# Mutating an antibody Fv against a RelE/ParE family toxin

The target was a type II toxin-antitoxin system RelE/ParE family toxin from Caulobacterales.

Target sequence: MKVRISAPAAAELAAAVAYLWAENPTAARAVGAAIERAIESLTDFPHRGRSGQFPGTRELPVRNAPYVVIYAVRDEDVLVLRIRHTSRDPSP

Starting Fv, numbered sequentially along each chain: VH: EVQLVESGGGLVQPGGSLRLSCAASGFTYDNSALHWVRQAPGKGLEWVAYIRPSAGLTSYADSVKGRFTISADTSKNTAYLQMNSLRAEDTAVYYCARRKGKDDVGLGYWGQGTLVTVSS VL: DIQMTQSPSSLSASVGDRVTITCRASQSIYNYLAWYQQKPGKAPKLLIYSASYLASGVPSRFSGSRSGTDFTLTISSLQPEDFATYYCQQSAGEPWTFGQGTKVEIK

The two are predicted to dock like this:
């Protein structure tokens, strides 16, 4: 099944990698790869994530990285909506 | 033409091991996943294992987890199922299968199957 | 695990009959459902993918449909080569699961 990545989610992936790159390029590569593997697994198992906070969404925790993939399963594809850090503090 | 050919089946005693192979031909290396599906004599189909080599992803049915290991050699277009600690209930024809189209929800290519018999 | 309850387990039918086989998923699987035909001693053959799309080379007398978590395979006019066992399979959840099969027999 096709997996599509929204523009916000693509930007969040890039931001996550960029955030780590300046201090630890090895960690940045590992986190980027872990998120990409999690997203790719939805091609095979779209129901792998748990039910999300909002109706029609699901959440897949990324193994070995502090990120969650937020996505929707649709009749013809899977849409990745957001990629969020699991312990991010709320701030203005 | 895409073809899948299983090999490595045979008779083995309980507690023994076998390694099955699934050789693919008629396509170049791609990112597609490969699945093993088995069928005990006179029974239905049971999904066993999957590998997506490009992403290093694997998954297993609970009935084989810890005993079976799926792997792939992408340079040879071949997947393997290493089966350890075999039990009588593992007796089945083992098929390898994959999707025909990238976006399809179904296994369009199947091998002929290889028989594994686990018996004293 | 997502359970696929297939019905009936077997049926007897004559050439020319309309045959329907159903699968019910234990939870929503959207269109992540396939139908297979299997003849004795042979590998399964894909008939329907993504709930309703006819696989290449499959006769148009085969069709698939979905209503919620209920899925139907229909053979509009049964032919002699259609006597076989039919399986549904969900690919939404891990592990992938099959229905127990429906054996379509002569008479």
């Amino acid at each position: 099944m096709k997996v599509r990545i929204s523009a916000p989610a693509a930007a969040e992936l890039a931001a996550a990698v960029a955030y780590l790159w300046a201090e630890n390029p090895t960690a940045a590569r590992a986190v980027g790869a872990a998120i990409e593997r999690a997203i790719e697994s939805l091609t095979d198992f779209p129901h792998r994530g748990r039910s999300g906070q909002f109706p029609g969404t699901r959440e897949l925790p990324v193994r070995n990285a502090p990120y969650v993939v937020i996505y929707a399963v649709r009749d013809e594809d899977v849409l990745v909506l957001r990629i969020r850090h699991t312990s991010r503090d709320p701030s203005p | 033409e895409v073809q899948l050919v299983e090999s490595g089946g045979g008779l083995v005693q309980p507690g023994g091991s076998l390694r099955l192979s699934c050789a693919a031909s008629g396509f170049t290396y791609d990112n597609s996943a490969l699945h093993w599906v088995r069928q005990a004599p006179g029974k239905g189909l049971e999904w066993v294992a999957y590998i997506r080599p490009s992403a290093g992803l694997t998954s297993y049915a609970d009935s084989v987890k810890g005993r079976f290991t799926i792997s792939a050699d992408t340079s040879k277009n071949t997947a393997y199922l290493q089966m350890n600690s075999l039990r009588a209930e593992d007796t089945a024809v083992y098929y390898c299968a994959r999707r025909k189209g990238k976006d399809d929800v179904g296994l369009g290519y199947w091998g002929q199957g290889t028989l594994v018999t686990v018996s004293s | 695990d997502i359970q696929m309850t297939q019905s009936p387990s077997s049926l007897s039918a004559s050439v020319g009959d309309r045959v329907t086989i159903t699968c019910r998923a234990s939870q929503s699987i959207y269109n992540y459902l396939a139908w297979y035909q299997q003849k004795p001693g042979k590998a399964p053959k894909l008939l329907i993918y993504s709930a309703s799309y006819l696989a290449s080379g499959v006769p148009s007398r085969f069709s698939g449909s979905r209503s919620g978590t209920d899925f139907t395979l229909t053979i509009s006019s049964l032919q002699p080569e259609d006597f076989a066992t039919y399986y549904c399979q969900q690919s939404a959840g891990e592990p992938w699961t099959f229905g127990q099969g429906t054996k379509v027999e002569i008479k």

Every structure and binding outcome described here was computed rather than measured.

## Step 1: Light-chain Tyr53Arg and Trp96Tyr

Light-chain Tyr53, in CDR-L2, only grazed target Glu76. Light-chain Trp96, in CDR-L3, lay against target Phe45 and hydrogen-bonded to the backbone of target Asp44. With Tyr53Arg and Trp96Tyr, the Fv was predicted to be a far poorer binder than the starting sequence, which remained the working design.

The variant could not be placed reliably on the target. Losing the well-engaged indole ring seemed the likelier cause, although neither mutation was tested alone.

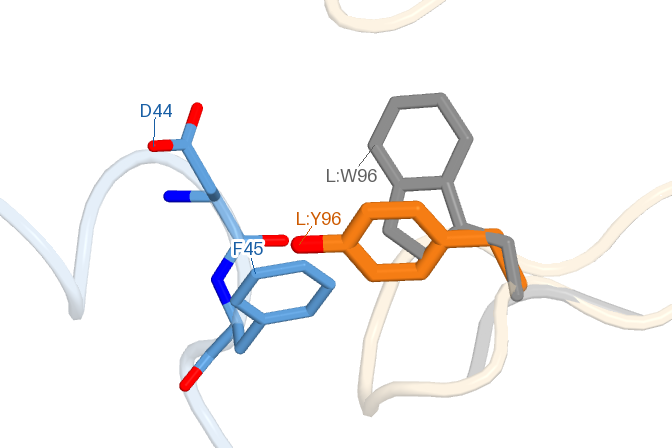
Light-chain Trp96Tyr is overlaid on the earlier pose, with the old side chain gray, the new one orange, and target Asp44 and Phe45 blue. In every panel, a dashed line is a polar contact in that particular model; a bond that most other predictions lack is treated as absent in the text.

## Step 2: Heavy-chain Tyr50Arg

Heavy-chain Tyr50, in CDR-H2, rested on target Asp44 and Phe45 and hydrogen-bonded to that aspartate. In the computational screen, Tyr50Arg was predicted to weaken binding greatly, and it was dropped.

No dependable model of the complex emerged. Arginine could in principle pair with an aspartate, but this site apparently needed the flat packing surface of an aromatic ring.

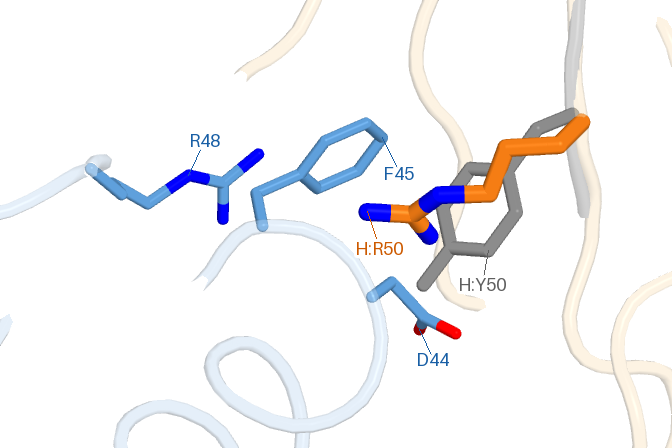
Heavy-chain Tyr50Arg is overlaid on the earlier pose beside target Asp44, Phe45 and Arg48.

## Step 3: Heavy-chain Leu57Asp and light-chain Tyr32Ser

Heavy-chain Leu57, in CDR-H2, touched target Ser41, while light-chain Tyr32, in CDR-L1, covered target Met1, Pro46 and Val73. The binder with Leu57Asp and Tyr32Ser was expected to outbind the working design, and both mutations were carried forward.

The new aspartate formed salt bridges with target Arg48 and Arg63, whereas the serine barely reached target Met1 and Pro46. Nearby, light-chain Tyr30 gained a hydrogen bond to target His47. Charge pairing plausibly outweighed the lost packing, but the contributions of the two mutations were not separated.

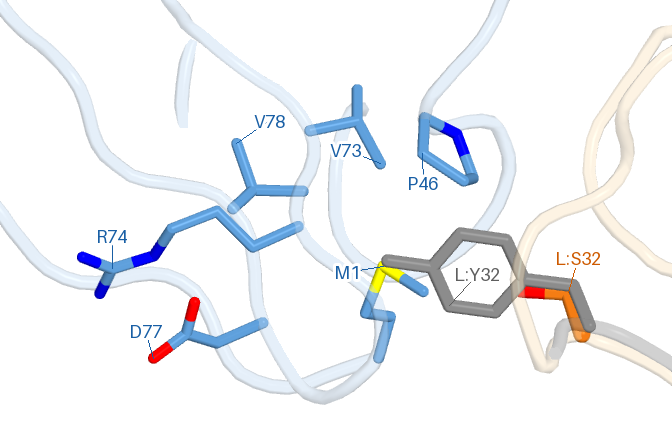
Light-chain Tyr32Ser is shown with target residues including Met1, Pro46 and Val73.

## Step 4: Light-chain Asn31Asp and Gly93Ile

Light-chain Asn31, in CDR-L1, contacted target Asp75 and hydrogen-bonded to target Glu76. Light-chain Gly93, in CDR-L3, brushed target Phe45 and His47. The variant with Asn31Asp and Gly93Ile was predicted to bind far worse and was discarded.

Its binding geometry was too uncertain to interpret. The aspartate may have been repelled by the acidic target loop, or isoleucine may have crowded a position suited to glycine.

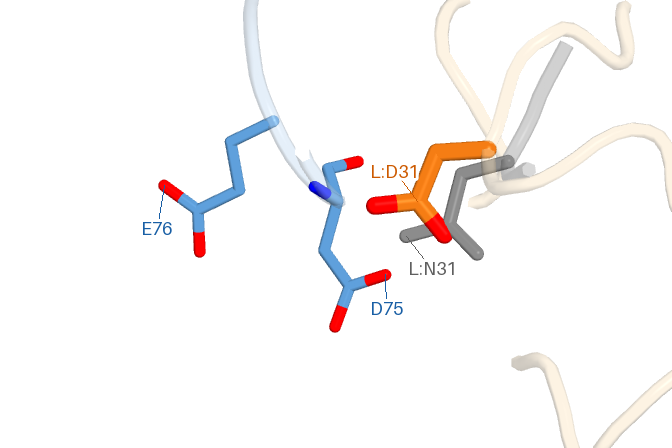
Light-chain Asn31Asp appears beside target Asp75 and Glu76.

## Step 5: Light-chain Tyr30Gln

Light-chain Tyr30, in CDR-L1, leaned on target His47 and Val73 and hydrogen-bonded to the histidine. Tyr30Gln gave a better predicted binder, which became the working design.

Glutamine kept the hydrogen bond and lay along target Val73, Arg74 and Asp75. Elsewhere, light-chain Ala92 settled against target His47, and heavy-chain Arg99 gained packing and a hydrogen bond with target Thr43. A slimmer, flexible polar side chain probably followed this surface more easily than the ring.

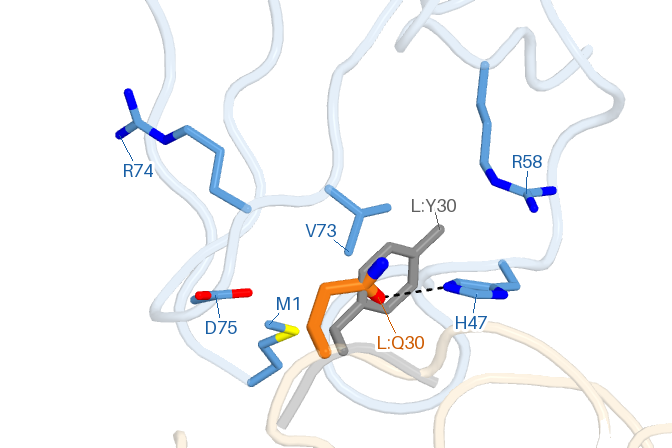
Light-chain Tyr30Gln is shown with target residues including His47, Val73, Arg74 and Asp75.

## Step 6: Light-chain Ile29Met

Light-chain Ile29, in CDR-L1, made only marginal contact with target His47. Ile29Met was predicted to leave binding essentially unchanged and was not adopted.

Methionine was equally peripheral, which likely explained the tolerance. Heavy-chain Arg52 and Arg99 lost hydrogen bonds to target Thr43 without evident cost.

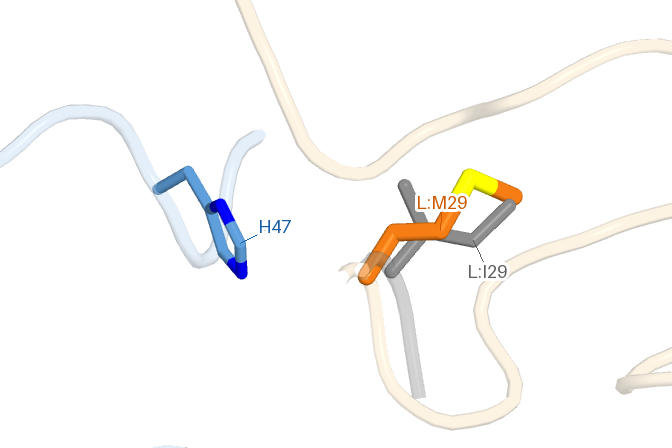
Light-chain Ile29Met appears with target His47.

## Step 7: Light-chain Glu94Gln

Light-chain Glu94, in CDR-L3, sat against target Phe45 and formed a salt bridge with target Arg48. The binder with Glu94Gln was expected to underperform the working design, so glutamate stayed.

Glutamine preserved the packing but offered the arginine only a neutral hydrogen bond. Because the two side chains are nearly identical in shape, the comparison pointed to the negative charge as the useful feature.

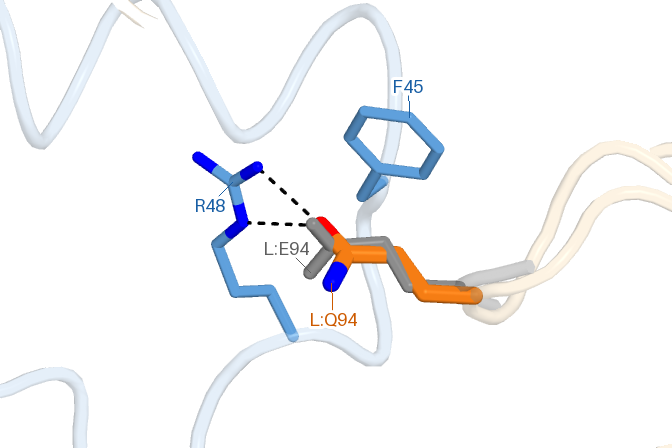
Light-chain Glu94Gln is shown beside target Phe45 and Arg48.

## Step 8: Heavy-chain Arg52Asn

Heavy-chain Arg52, in CDR-H2, lay against target Glu40, hydrogen-bonded to target Thr43 and formed a salt bridge with target Asp44. The Arg52Asn variant was predicted to bind better and became the working design.

Asparagine hydrogen-bonded to target Glu40, as did heavy-chain Ser54, and heavy-chain Ala55 packed against the same residue. Target Asp44 gained a hydrogen bond from heavy-chain His35 and lost that from heavy-chain Tyr50, while heavy-chain Arg99 lost its hydrogen bonds to target Thr43. The shorter side chain may have let CDR-H2 fit the target helix more closely, repaying the lost salt bridge.

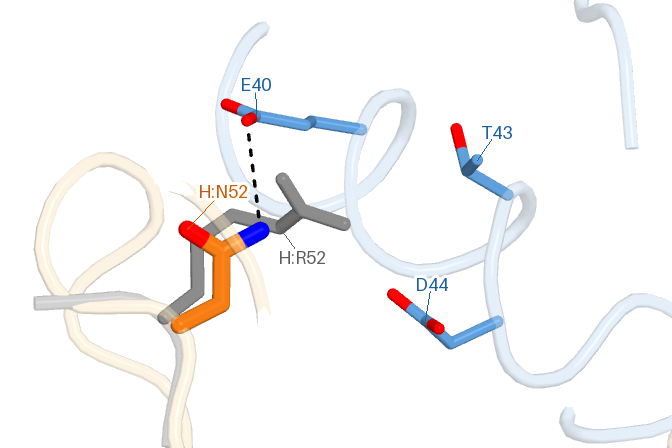
Heavy-chain Arg52Asn appears with target Glu40, Thr43 and Asp44.

## Step 9: Light-chain Ser28Asp

Light-chain Ser28, in CDR-L1, scarcely reached target His47. With Ser28Asp, predicted binding was on par with the working design, which was retained.

Aspartate made the same glancing contact, and its charge presumably had no close partner at this edge of the interface.

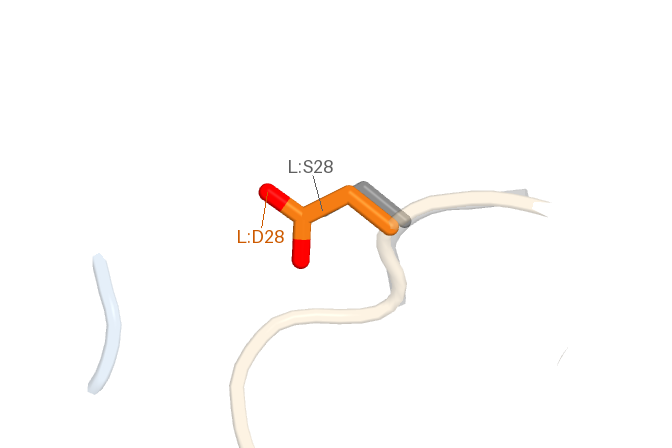
Light-chain Ser28Asp is shown with no target residue near enough to draw.

## Step 10: Heavy-chain Arg99Ser

Heavy-chain Arg99, in CDR-H3, now formed a salt bridge with target Asp44. In the screen, Arg99Ser was predicted to weaken binding severely, and it was rejected.

The variant had no trustworthy placement on the target. Serine is short and neutral, so it probably left the target aspartate without a compensating charge.

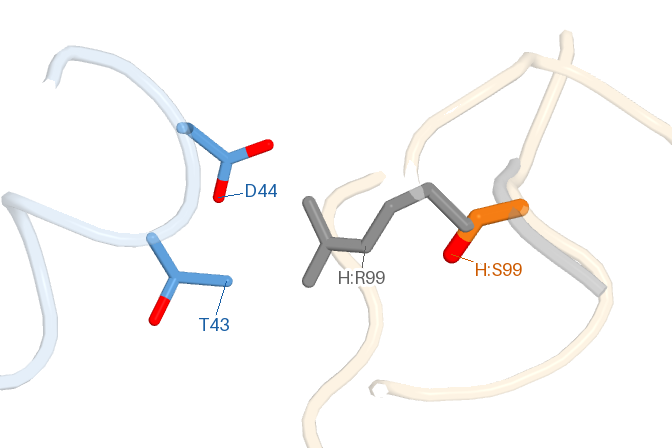
Heavy-chain Arg99Ser is overlaid on the earlier pose beside target Thr43 and Asp44.

## Step 11: Light-chain Ala92Trp

Light-chain Ala92, in CDR-L3, nestled against target His47, and their backbones were hydrogen-bonded. The binder with Ala92Trp was expected to fall far short of the working design and was set aside.

Tryptophan kept the backbone bond, hydrogen-bonded further to the histidine and extended the packing to target Pro46 and Val73. Across the interface, however, heavy-chain Ser54 and Ala55 lost their contacts with target Glu40, and the backbone of heavy-chain Gly56 lost its hydrogen bond to target Arg63. The bulky ring may have shifted the whole Fv, enriching local contacts at the expense of overall fit.

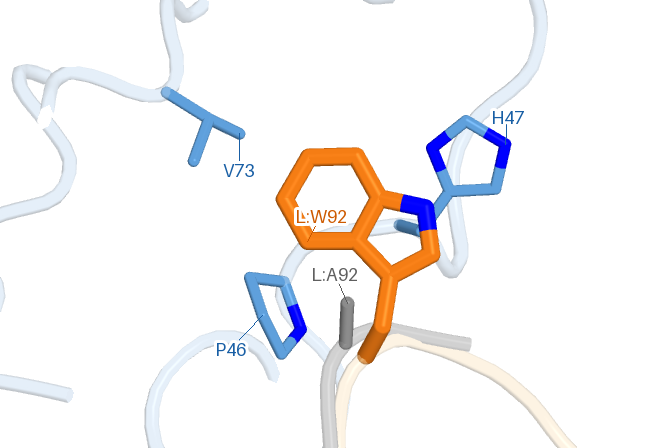
Light-chain Ala92Trp appears with target Pro46, His47 and Val73.

## Step 12: Heavy-chain Asp57Asn and Asp103Glu

Heavy-chain Asp57 paired with target Arg48 and Arg63. Heavy-chain Asp103, in CDR-H3, touched target Lys2 and shared a backbone hydrogen bond with target Met1. The variant with Asp57Asn and Asp103Glu was predicted to bind far worse, and neither mutation was kept.

Asparagine gave up the salt bridges and hydrogen-bonded to the backbone of target Arg37. Glutamate preserved its predecessor's contacts and added packing against target Met1. Neutralizing heavy-chain position 57 was therefore the likelier cause, though it was not isolated.

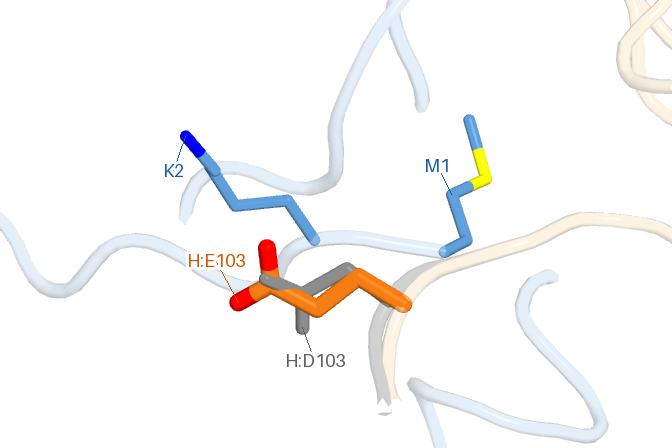
Heavy-chain Asp103Glu is shown beside target Met1 and Lys2.

## Step 13: Light-chain Ser28Ala

Light-chain Ser28 still lay at the fringe of target His47. Ser28Ala gave a binder predicted to be on par with the working design, and serine stayed.

Alanine hardly touched the target either, again suggesting a permissive position. Hydrogen bonds from heavy-chain His35 to target Asp44 and from heavy-chain Gly56 to target Arg63 disappeared, so these seemed dispensable.

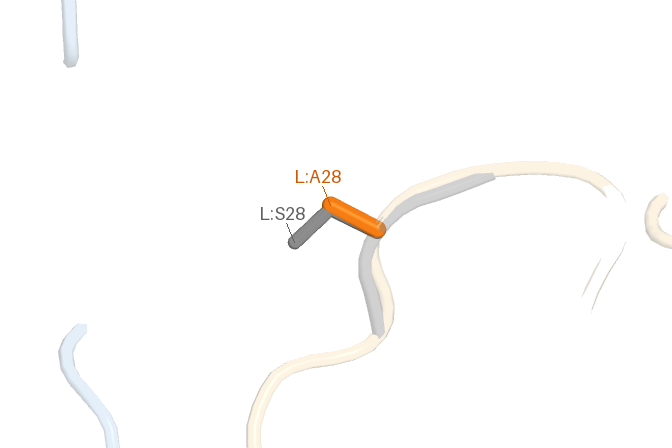
Light-chain Ser28Ala appears with no target residue close enough to include.

## Step 14: Heavy-chain Ser54Lys

Heavy-chain Ser54, in CDR-H2, hydrogen-bonded to target Glu40. Ser54Lys was predicted to leave binding about the same and was not carried forward.

Lysine lay along that glutamate and formed a salt bridge with it. The cost of desolvating and ordering a long, charged side chain may have cancelled the attraction.

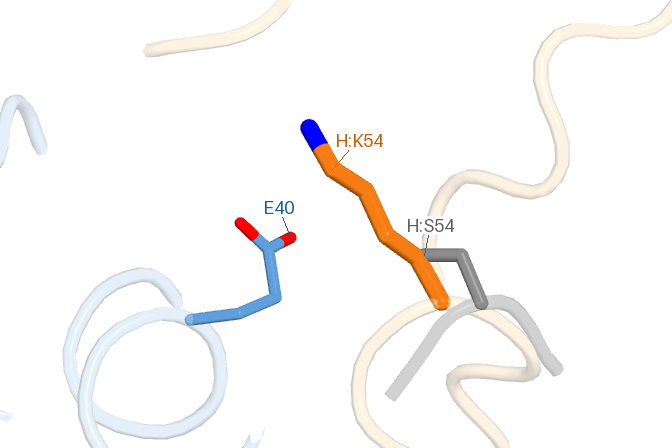
Heavy-chain Ser54Lys is shown with target Glu40.

## Step 15: Heavy-chain Arg99Met

Heavy-chain Arg99 remained the salt-bridge partner of target Asp44. The binder with Arg99Met was expected to underperform the working design by a wide margin, so arginine was retained.

Methionine barely met the aspartate, which gained hydrogen bonds from heavy-chain Tyr50 and Asn52 but lost contacts with heavy-chain His35 and light-chain Trp96. Since neither short serine nor long methionine could substitute, the charged guanidinium group was probably what mattered.

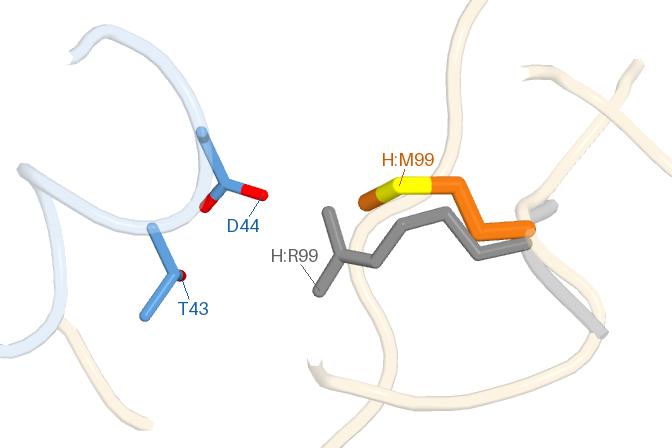
Heavy-chain Arg99Met appears beside target Thr43 and Asp44.

## Step 16: Heavy-chain Asp57Glu

Heavy-chain Asp57 bridged target Arg48 and Arg63 from CDR-H2. The Asp57Glu variant was predicted to bind worse and was dropped.

Glutamate paired only with target Arg48, and heavy-chain Ala55 lost its packing against target Glu40. Charge alone was apparently insufficient, as the extra methylene likely carried the carboxylate past the spot where it could engage both arginines.

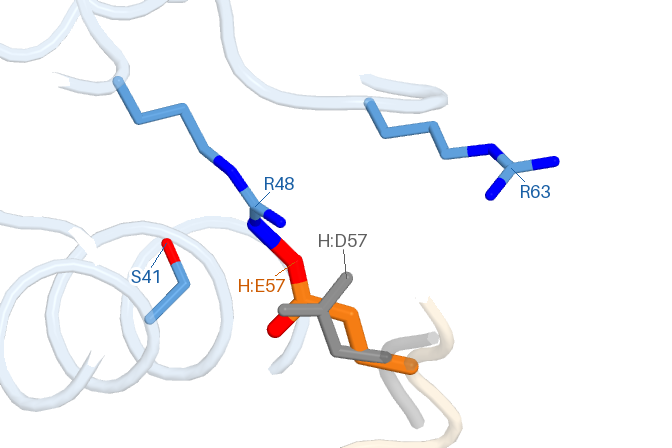
Heavy-chain Asp57Glu is shown with target Ser41, Arg48 and Arg63.

## Step 17: Heavy-chain Asp103Asn and light-chain Ile29Val

Heavy-chain Asp103 contacted target Lys2 and the backbone of target Met1, while light-chain Ile29 skimmed target His47. With Asp103Asn and Ile29Val, predicted binding matched that of the working design, which was left unchanged.

Both replacements reproduced the earlier contacts. Heavy-chain position 103 hydrogen-bonded through its backbone, which probably made its charge unimportant.

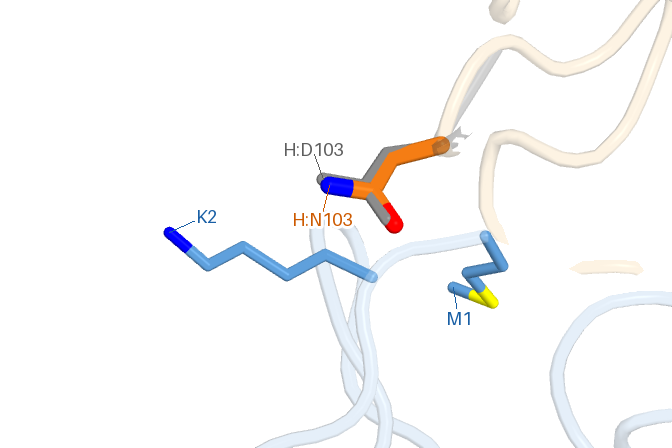
Heavy-chain Asp103Asn appears beside target Met1 and Lys2.

## The final design

The best design came from step 8 and carried heavy-chain Arg52Asn and Leu57Asp with light-chain Tyr30Gln and Tyr32Ser. It was predicted to bind far better than the starting Fv, and its interface was modelled with confidence.

Final sequence: VH: EVQLVESGGGLVQPGGSLRLSCAASGFTYDNSALHWVRQAPGKGLEWVAYINPSAGDTSYADSVKGRFTISADTSKNTAYLQMNSLRAEDTAVYYCARRKGKDDVGLGYWGQGTLVTVSS VL: DIQMTQSPSSLSASVGDRVTITCRASQSIQNSLAWYQQKPGKAPKLLIYSASYLASGVPSRFSGSRSGTDFTLTISSLQPEDFATYYCQQSAGEPWTFGQGTKVEIK

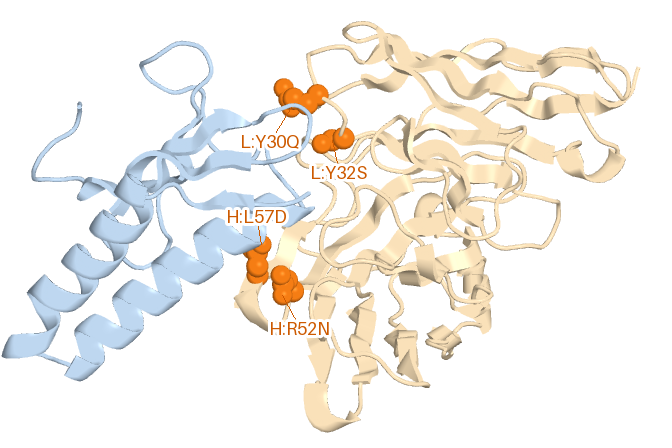
The whole final complex is shown with the target pale blue, the binder pale orange and the side chains that differ from the start as orange spheres.

## What this target wanted from a binder

The predictions favored precisely placed charges: arginine at heavy-chain 99 for target Asp44, aspartate at heavy-chain 57 for target Arg48 and Arg63, and glutamate at light-chain 94 for target Arg48. They also favored keeping the aromatic residues around target Phe45, namely heavy-chain Tyr50 and probably light-chain Trp96. Heavy-chain Trp47 belonged to the same cluster but was never varied.

On either side, modest polar side chains were preferred to larger ones, with asparagine at heavy-chain 52 facing target Glu40 and glutamine at light-chain 30 facing target His47. Light-chain 28 and 29 and heavy-chain 54 and 103 accepted substitutions without predicted gain.

The predictions argued against neutralizing the central charges, lengthening heavy-chain Asp57 or putting a bulky ring at light-chain 92. Less certainly, because the mutations came together, they disfavored an acid at light-chain 31 or a branched side chain at light-chain 93. Overall, they favored side chains whose charge and length suited the site over those that merely added contacts.